Designing a minibinder for a Thermoplasma RNA phosphodiesterase

Our target is RNA 2',3'-cyclic phosphodiesterase from Thermoplasma.

Target sequence: MRAFIAVQIRPSDYLSNVFREFSRIKGIKVVEHTNIHLTIKFLGEIDERKTEEICEGIKNLRAQEFDIETEGIGAFPSMSRPRVIYVDCRSDGLYQLLAEVGKFVTLEKDFVPHITIGRVKQKIIMPHIEFKSEKYHIDEVCLFSSDLRPSGPVYTKVCCNKLAPQASE

Starting binder: MEELLKRVEKELEGRPELEMVKNWVKKNYSALEEYVSLGVEPGMTMEDAEDEVVIFVKAGLEKGLPMSRVLSLIEDEFFMN

Structure prediction before any mutation:
Amino acid sequence: MRAFIAVQIRPSDYLSNVFREFSRIKGIKVVEHTNIHLTIKFLGEIDERKTEEICEGIKNLRAQEFDIETEGIGAFPSMSRPRVIYVDCRSDGLYQLLAEVGKFVTLEKDFVPHITIGRVKQKIIMPHIEFKSEKYHIDEVCLFSSDLRPSGPVYTKVCCNKLAPQASE
Amino acid sequence: MEELLKRVEKELEGRPELEMVKNWVKKNYSALEEYVSLGVEPGMTMEDAEDEVVIFVKAGLEKGLPMSRVLSLIEDEFFMN
């Protein structure tokens, strides 16, 4: 199965509206509300044995809840030739989760987090959006499967870990 | 796949990212073929898909981005959308 490790993002009303504004543009396939996420590692095609190994790592990892801060809208390869449209993010707390995930999968140094808004399927002009930074609280990490269909991807949670709440002091 | 590997070798000649991208191409080439064959992007040929990979790699180098982020964006384009 095609799989990736990610944290789900439950969008605020503001962020949901940003996604809706992009969905009004013809030629953009916008990520569905329930599929909004920040990818930690794309695994590609993995078999059942590898899936069980990764799920064991996920279920046994020990990491604390943390925040992600959204910073702005970007596009790759460029704003004039957008193919992937995304929200740039930062998070100090993400690194302890990355360290735990790194115990059972290879992660690249210099990880730069983002949230994909959508993928461009025909030429568009990027809208001007004054972006408002927001914090998102993350309390879970999952292995997802992705089934690519003519209508788009179907994501399924394969296994998850509920992150530890901040210690009471 | 051989043509894409040659193009990647040319763009990344002498760079430390070369082996990472070559390995990524070898691992993911069949998934790229599946994307094209499913007609998710109507009229896209395999040459068009290979062009996009090279364009992303070049743009990432020009912008000074970590190659892992560039490859993640390619995956968003073809494999996760």

Every structure and effect we discuss is a computed prediction, not a measurement.

1. We begin by swapping Glu75 to Leu in the binder's fourth helix, where the glutamate rests against target Phe42. Here's what the swap does in the prediction: it lowers affinity, so the starting design remains our baseline. Leucine still reaches Phe42, but binder Glu41 loses its salt bridge to target Arg83. A greasier side chain beside an aromatic ring is apparently no automatic gain.

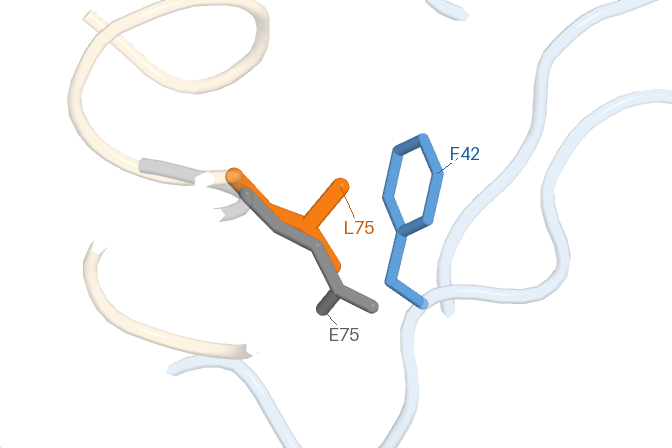
Binder Glu75 to Leu beside target Phe42, with the old side chain gray, the new one orange and target residues blue. Here and below, any dashes link polar atoms that lie close in one sampled model; the text follows the consensus of the predictions, so the two can differ.

2. Next is Phe56 to Tyr, in the third helix, where the ring nestles among target Phe76, Pro77, Arg83 and Val84. On this prediction, the swap would make binding much weaker. Tyrosine keeps only Phe76 and Val84, probably because its added hydroxyl fits poorly in this largely nonpolar patch.

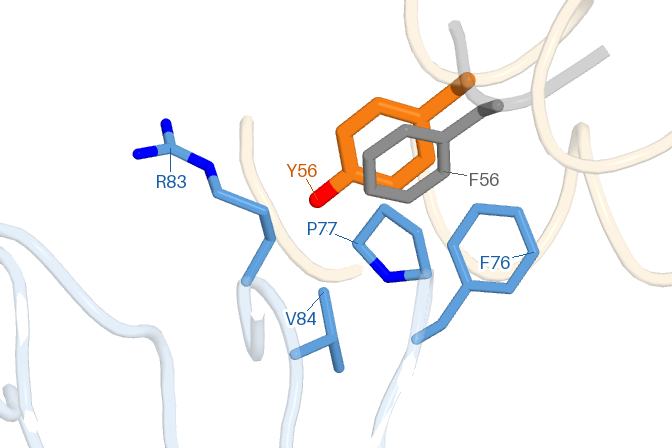
Phe56 to Tyr among target Phe76, Pro77, Arg83 and Val84.

3. Now take Glu52 to Lys, on the same helix, replacing a salt-bridge partner of target Arg83. If this swap is made, the binder is expected to bind worse. Lysine puts a positive charge beside the arginine, likely turning attraction into repulsion.

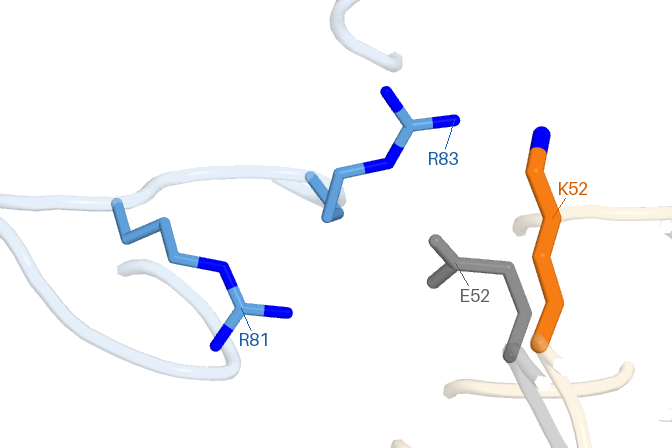
Glu52 to Lys near target Arg81 and Arg83.

4. This variant combines Pro66 to Ile with Glu75 to Val. The loop proline touches target Asp110, and the glutamate touches target Phe42. In the model, the variant engages the target far less strongly than the baseline does. Neither new residue holds a steady contact. Losing proline may loosen the loop, and valine suits helices poorly, but we cannot separate their effects.

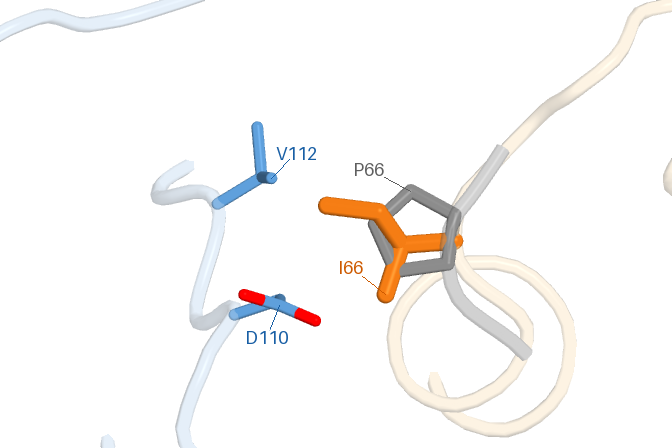
Pro66 to Ile near target Asp110 and Val112.

5. Near the binder's tail, we try Met80 to Val. The methionine lies across target Phe4, His37, Thr39 and Phe42. With valine in place, predicted binding is weaker than for the baseline. Valine touches target His37 and Tyr155 and preserves a backbone hydrogen bond to the latter, but seems too short to reach the phenylalanines.

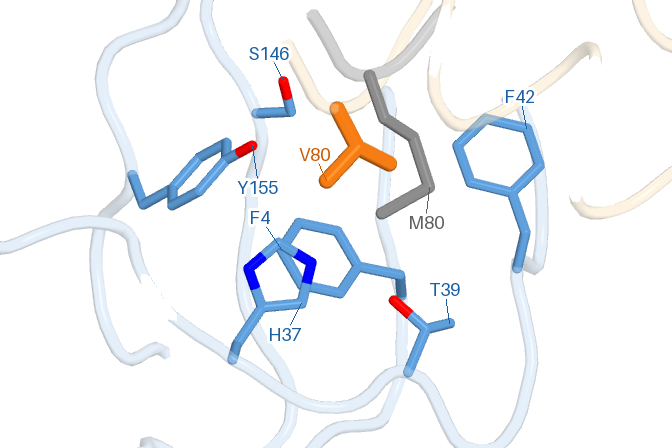
Met80 to Val amid target Phe4, His37, Thr39, Phe42 and Tyr155.

6. In the second helix comes Asn28 to Tyr, where asparagine only grazes target Phe42. As modelled, the swap makes the binder stickier toward the target, and this becomes our baseline. Tyrosine settles against target Phe42 and Gly44, while binder Arg69 gains hydrogen bonds to target His114 and the Val112 backbone. The larger ring plausibly covers surface that asparagine leaves open.

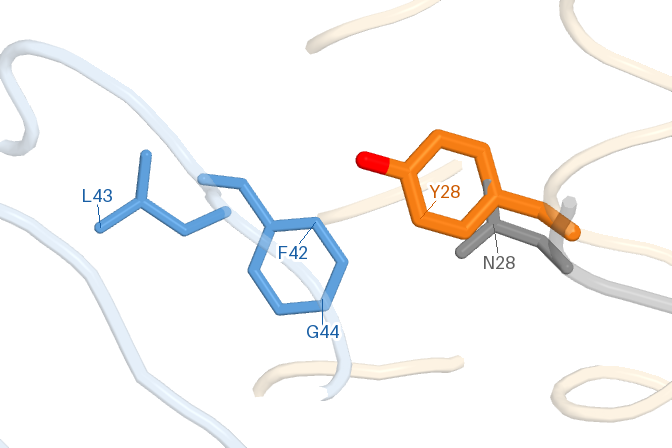
Asn28 to Tyr beside target Phe42, Leu43 and Gly44.

7. Consider Glu41 to Trp. This loop glutamate pairs with target Arg83 and leans on target Lys121. Here's the predicted effect: affinity drops sharply. Tryptophan keeps the Lys121 contact but cannot form the salt bridge, and binder Asp76 loses its own bridge to target Arg119. Bulk seems a poor substitute for negative charge here.

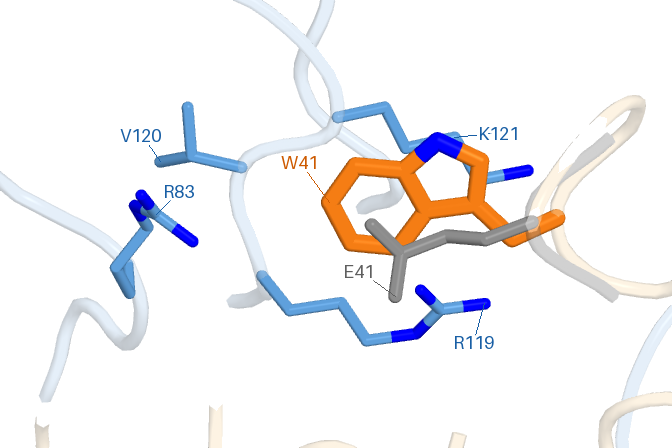
Glu41 to Trp near target Arg83, Arg119 and Lys121.

8. We return to the glutamate resting on target Phe42, with Glu75 to Ser. On this prediction, binding would be much weaker. Serine still touches the ring, so the contacts offer little explanation. Glutamate's length, charge and taste for helices may together provide something that leucine, valine and serine do not.

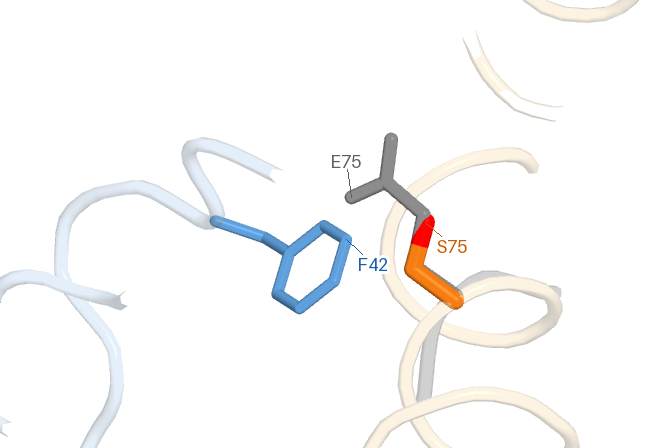
Glu75 to Ser beside target Phe42.

9. Now we pair Val40 to Ile with Phe56 to Met. The loop valine touches target Leu148, and the phenylalanine meets target Phe76, Pro77, Arg83 and Val84. If both swaps are made, the binder is predicted to bind better, so both enter the baseline. Isoleucine just brushes target Lys121, while methionine keeps the ring's partners except Val84. This variant alone cannot tell us which swap helps.

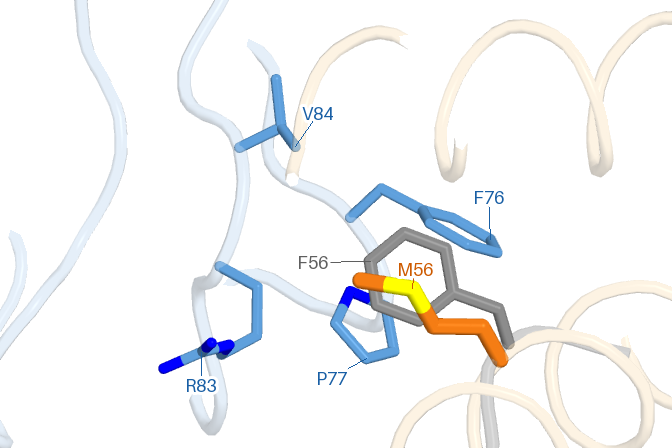
Phe56 to Met among target Phe76, Pro77, Arg83 and Val84.

10. With Ile40 retained, we make Met56 to Phe, replacing the side chain that lies on target Phe76, Pro77 and Arg83. The modelled variant engages the target less strongly than the baseline, even though the ring regains target Val84. So methionine itself helps in this setting, perhaps because a flexible chain fits the patch more comfortably than either aromatic ring.

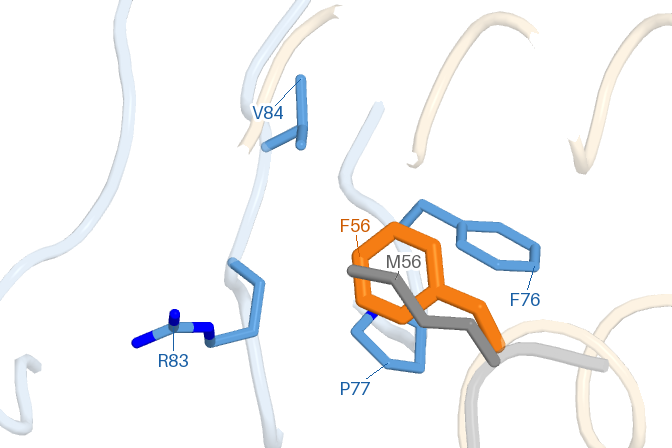
Met56 to Phe among target Phe76, Pro77, Arg83 and Val84.

11. Our next swap is Glu77 to Arg, in the fourth helix. The glutamate lies against target Arg83 and Val84 and forms a salt bridge with that arginine. With the swap in place, computed binding is weaker than for the baseline. The new side chain touches the same residues but brings positive charge near target Arg83 and Lys121, which probably repel it.

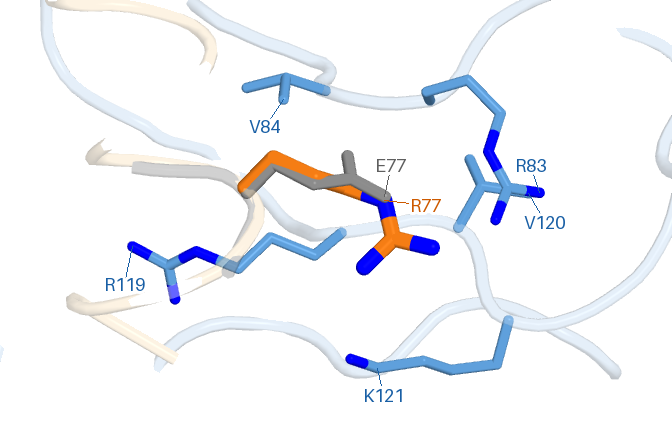
Glu77 to Arg near target Arg83, Val84 and Lys121.

12. At the end of the third helix we try Lys63 to Ser. In the current baseline, the lysine hydrogen-bonds to the backbone of target Pro77. The swap leaves the binder far less sticky in the prediction. Serine makes no lasting contact, presumably for lack of reach, and binder Glu41 and Glu52 lose their bridges to target Arg83 and Arg81, respectively.

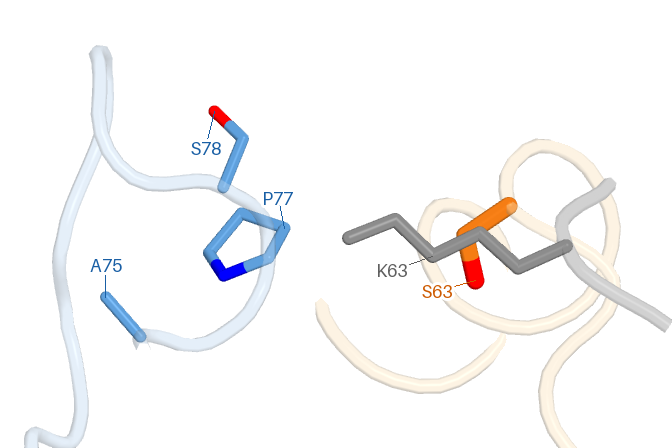
Lys63 to Ser near target Ala75, Pro77 and Ser78.

13. Now comes Glu77 to Leu, again replacing the glutamate that touches target Val84 and pairs with target Arg83. Here's what the model says: affinity rises, and Leu77 joins the baseline. Leucine gives up the salt bridge but still lies against both residues. A nonpolar side chain may be easier to bury here, especially with binder Glu41 and Glu52 available to balance the arginine.

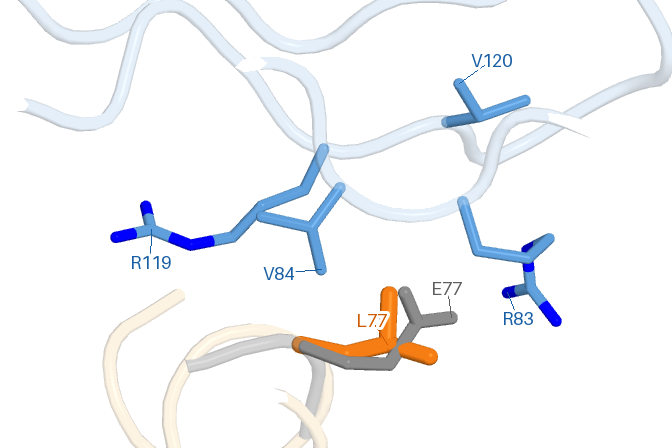
Glu77 to Leu beside target Arg83 and Val84.

14. This variant carries Tyr35 to Asp and Ala59 to Asp. The tyrosine, in the second helix, hydrogen-bonds to target Lys121; the alanine, in the third, sits against target Phe76 and Pro77. On this prediction, the pair would make binding much weaker. Asp35 forms a salt bridge with target Arg2, and Asp59 with target Arg81, but their contacts with Lys121 and Phe76 disappear. The new bridges apparently cannot repay the losses, though either swap could be responsible.

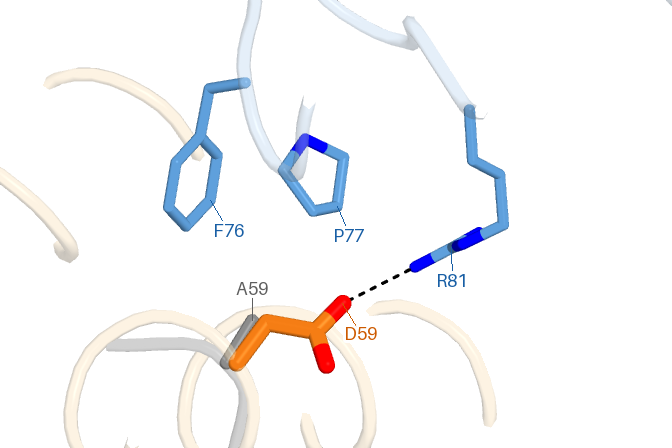
Ala59 to Asp near target Phe76, Pro77 and Arg81.

15. We combine Ile55 to Val with Glu75 to Leu. The isoleucine, in the third helix, rests on target Arg81, and the glutamate on target Phe42. If these swaps are made, the binder is expected to bind worse. The shorter valine scarcely reaches Arg81, while leucine keeps Phe42. Since Leu75 alone set back the starting design, we cannot pin this on valine.

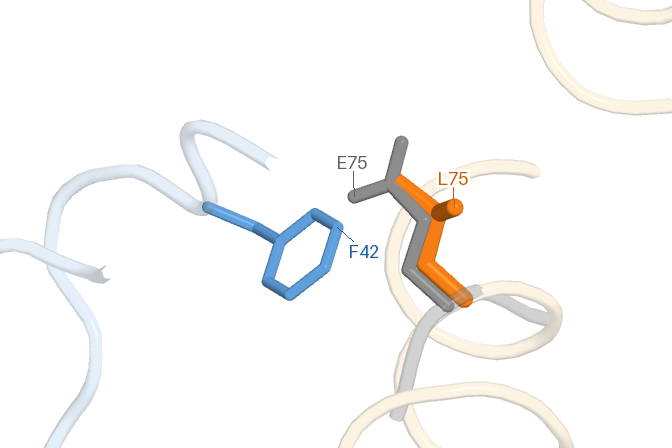
Glu75 to Leu beside target Phe42.

16. With Glu52 to Asp, we shorten a side chain that now bridges to target Arg81 and Arg83 and also lies against the latter. The variant is predicted to engage the target less strongly than the baseline. The salt bridges survive, but the packing against Arg83 goes, and binder Ala59 slips off target Phe76 and Pro77. Length seems to matter here as well as charge.

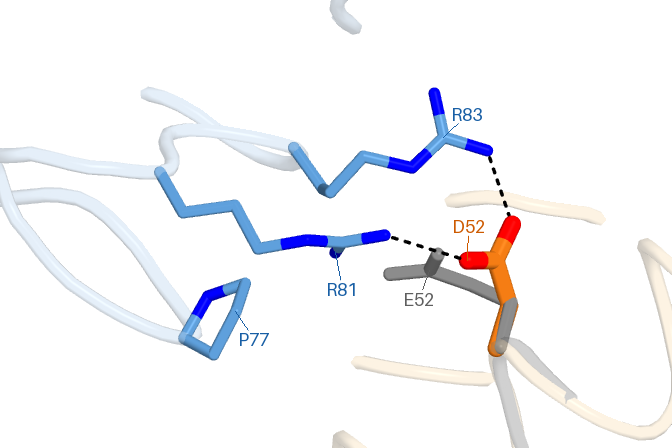
Glu52 to Asp near target Pro77, Arg81 and Arg83.

17. Take Leu77 to Lys, where leucine nestles against target Arg83 and Val84. With lysine in place, predicted binding is far weaker than for the baseline. The binder docks differently, and the residue is left with a backbone hydrogen bond to target Arg119. As with arginine at this position, repulsion from the target's positive side chains is a likely cause.

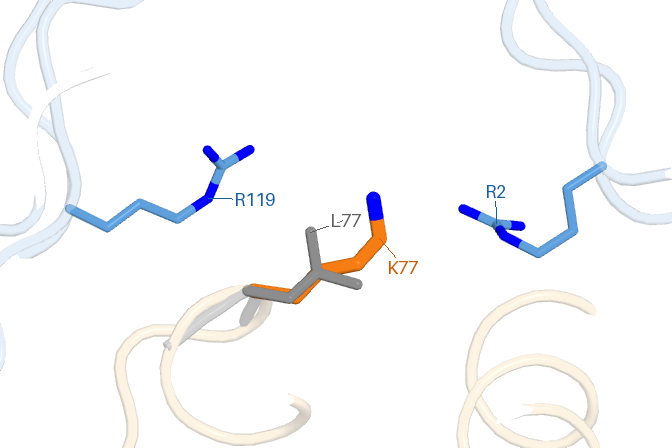
Leu77 to Lys near target Arg2 and Arg119, with the old binder laid onto the new pose.

Our best design is therefore variant 13, carrying Asn28 to Tyr, Val40 to Ile, Phe56 to Met and Glu77 to Leu. It is predicted to bind far better than the starting design, and its interface is modelled with confidence.

Final binder: MEELLKRVEKELEGRPELEMVKNWVKKYYSALEEYVSLGIEPGMTMEDAEDEVVIMVKAGLEKGLPMSRVLSLIEDLFFMN

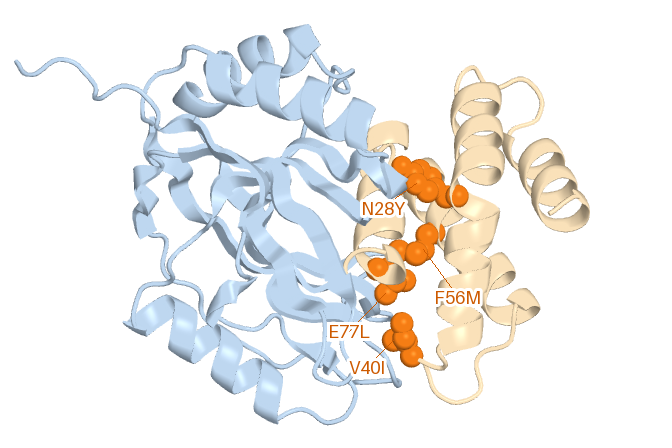
The whole final complex, with the target pale blue, the binder pale orange and side chains that differ from the start as orange spheres.

So what does this target want? The predictions favor nonpolar cover for its Phe76, Pro77 and Val84, supplied by the binder's flexible Met56, small Ala59 and Leu77, with Leu65, Val70 and Leu73 alongside. Around target Phe42, they favor an aromatic ring at binder position 28, glutamate at 75 and a long nonpolar side chain at 80.

They also favor binder glutamates at 41 and 52, facing the target's arginines, and the reach of lysine at 63. Binder Glu34 and Asp76 pair with target Arg2 and Arg119, and binder Arg69 hydrogen-bonds to target His114, though none of these is tested by a swap.

Finally, the predictions argue against positive charge at binder positions 52 and 77, tyrosine at 56, tryptophan at 41, and shorter side chains at 52, 63, 75 and 80. They reward fit over sheer contact: an added salt bridge need not help, and a well-placed leucine can replace one.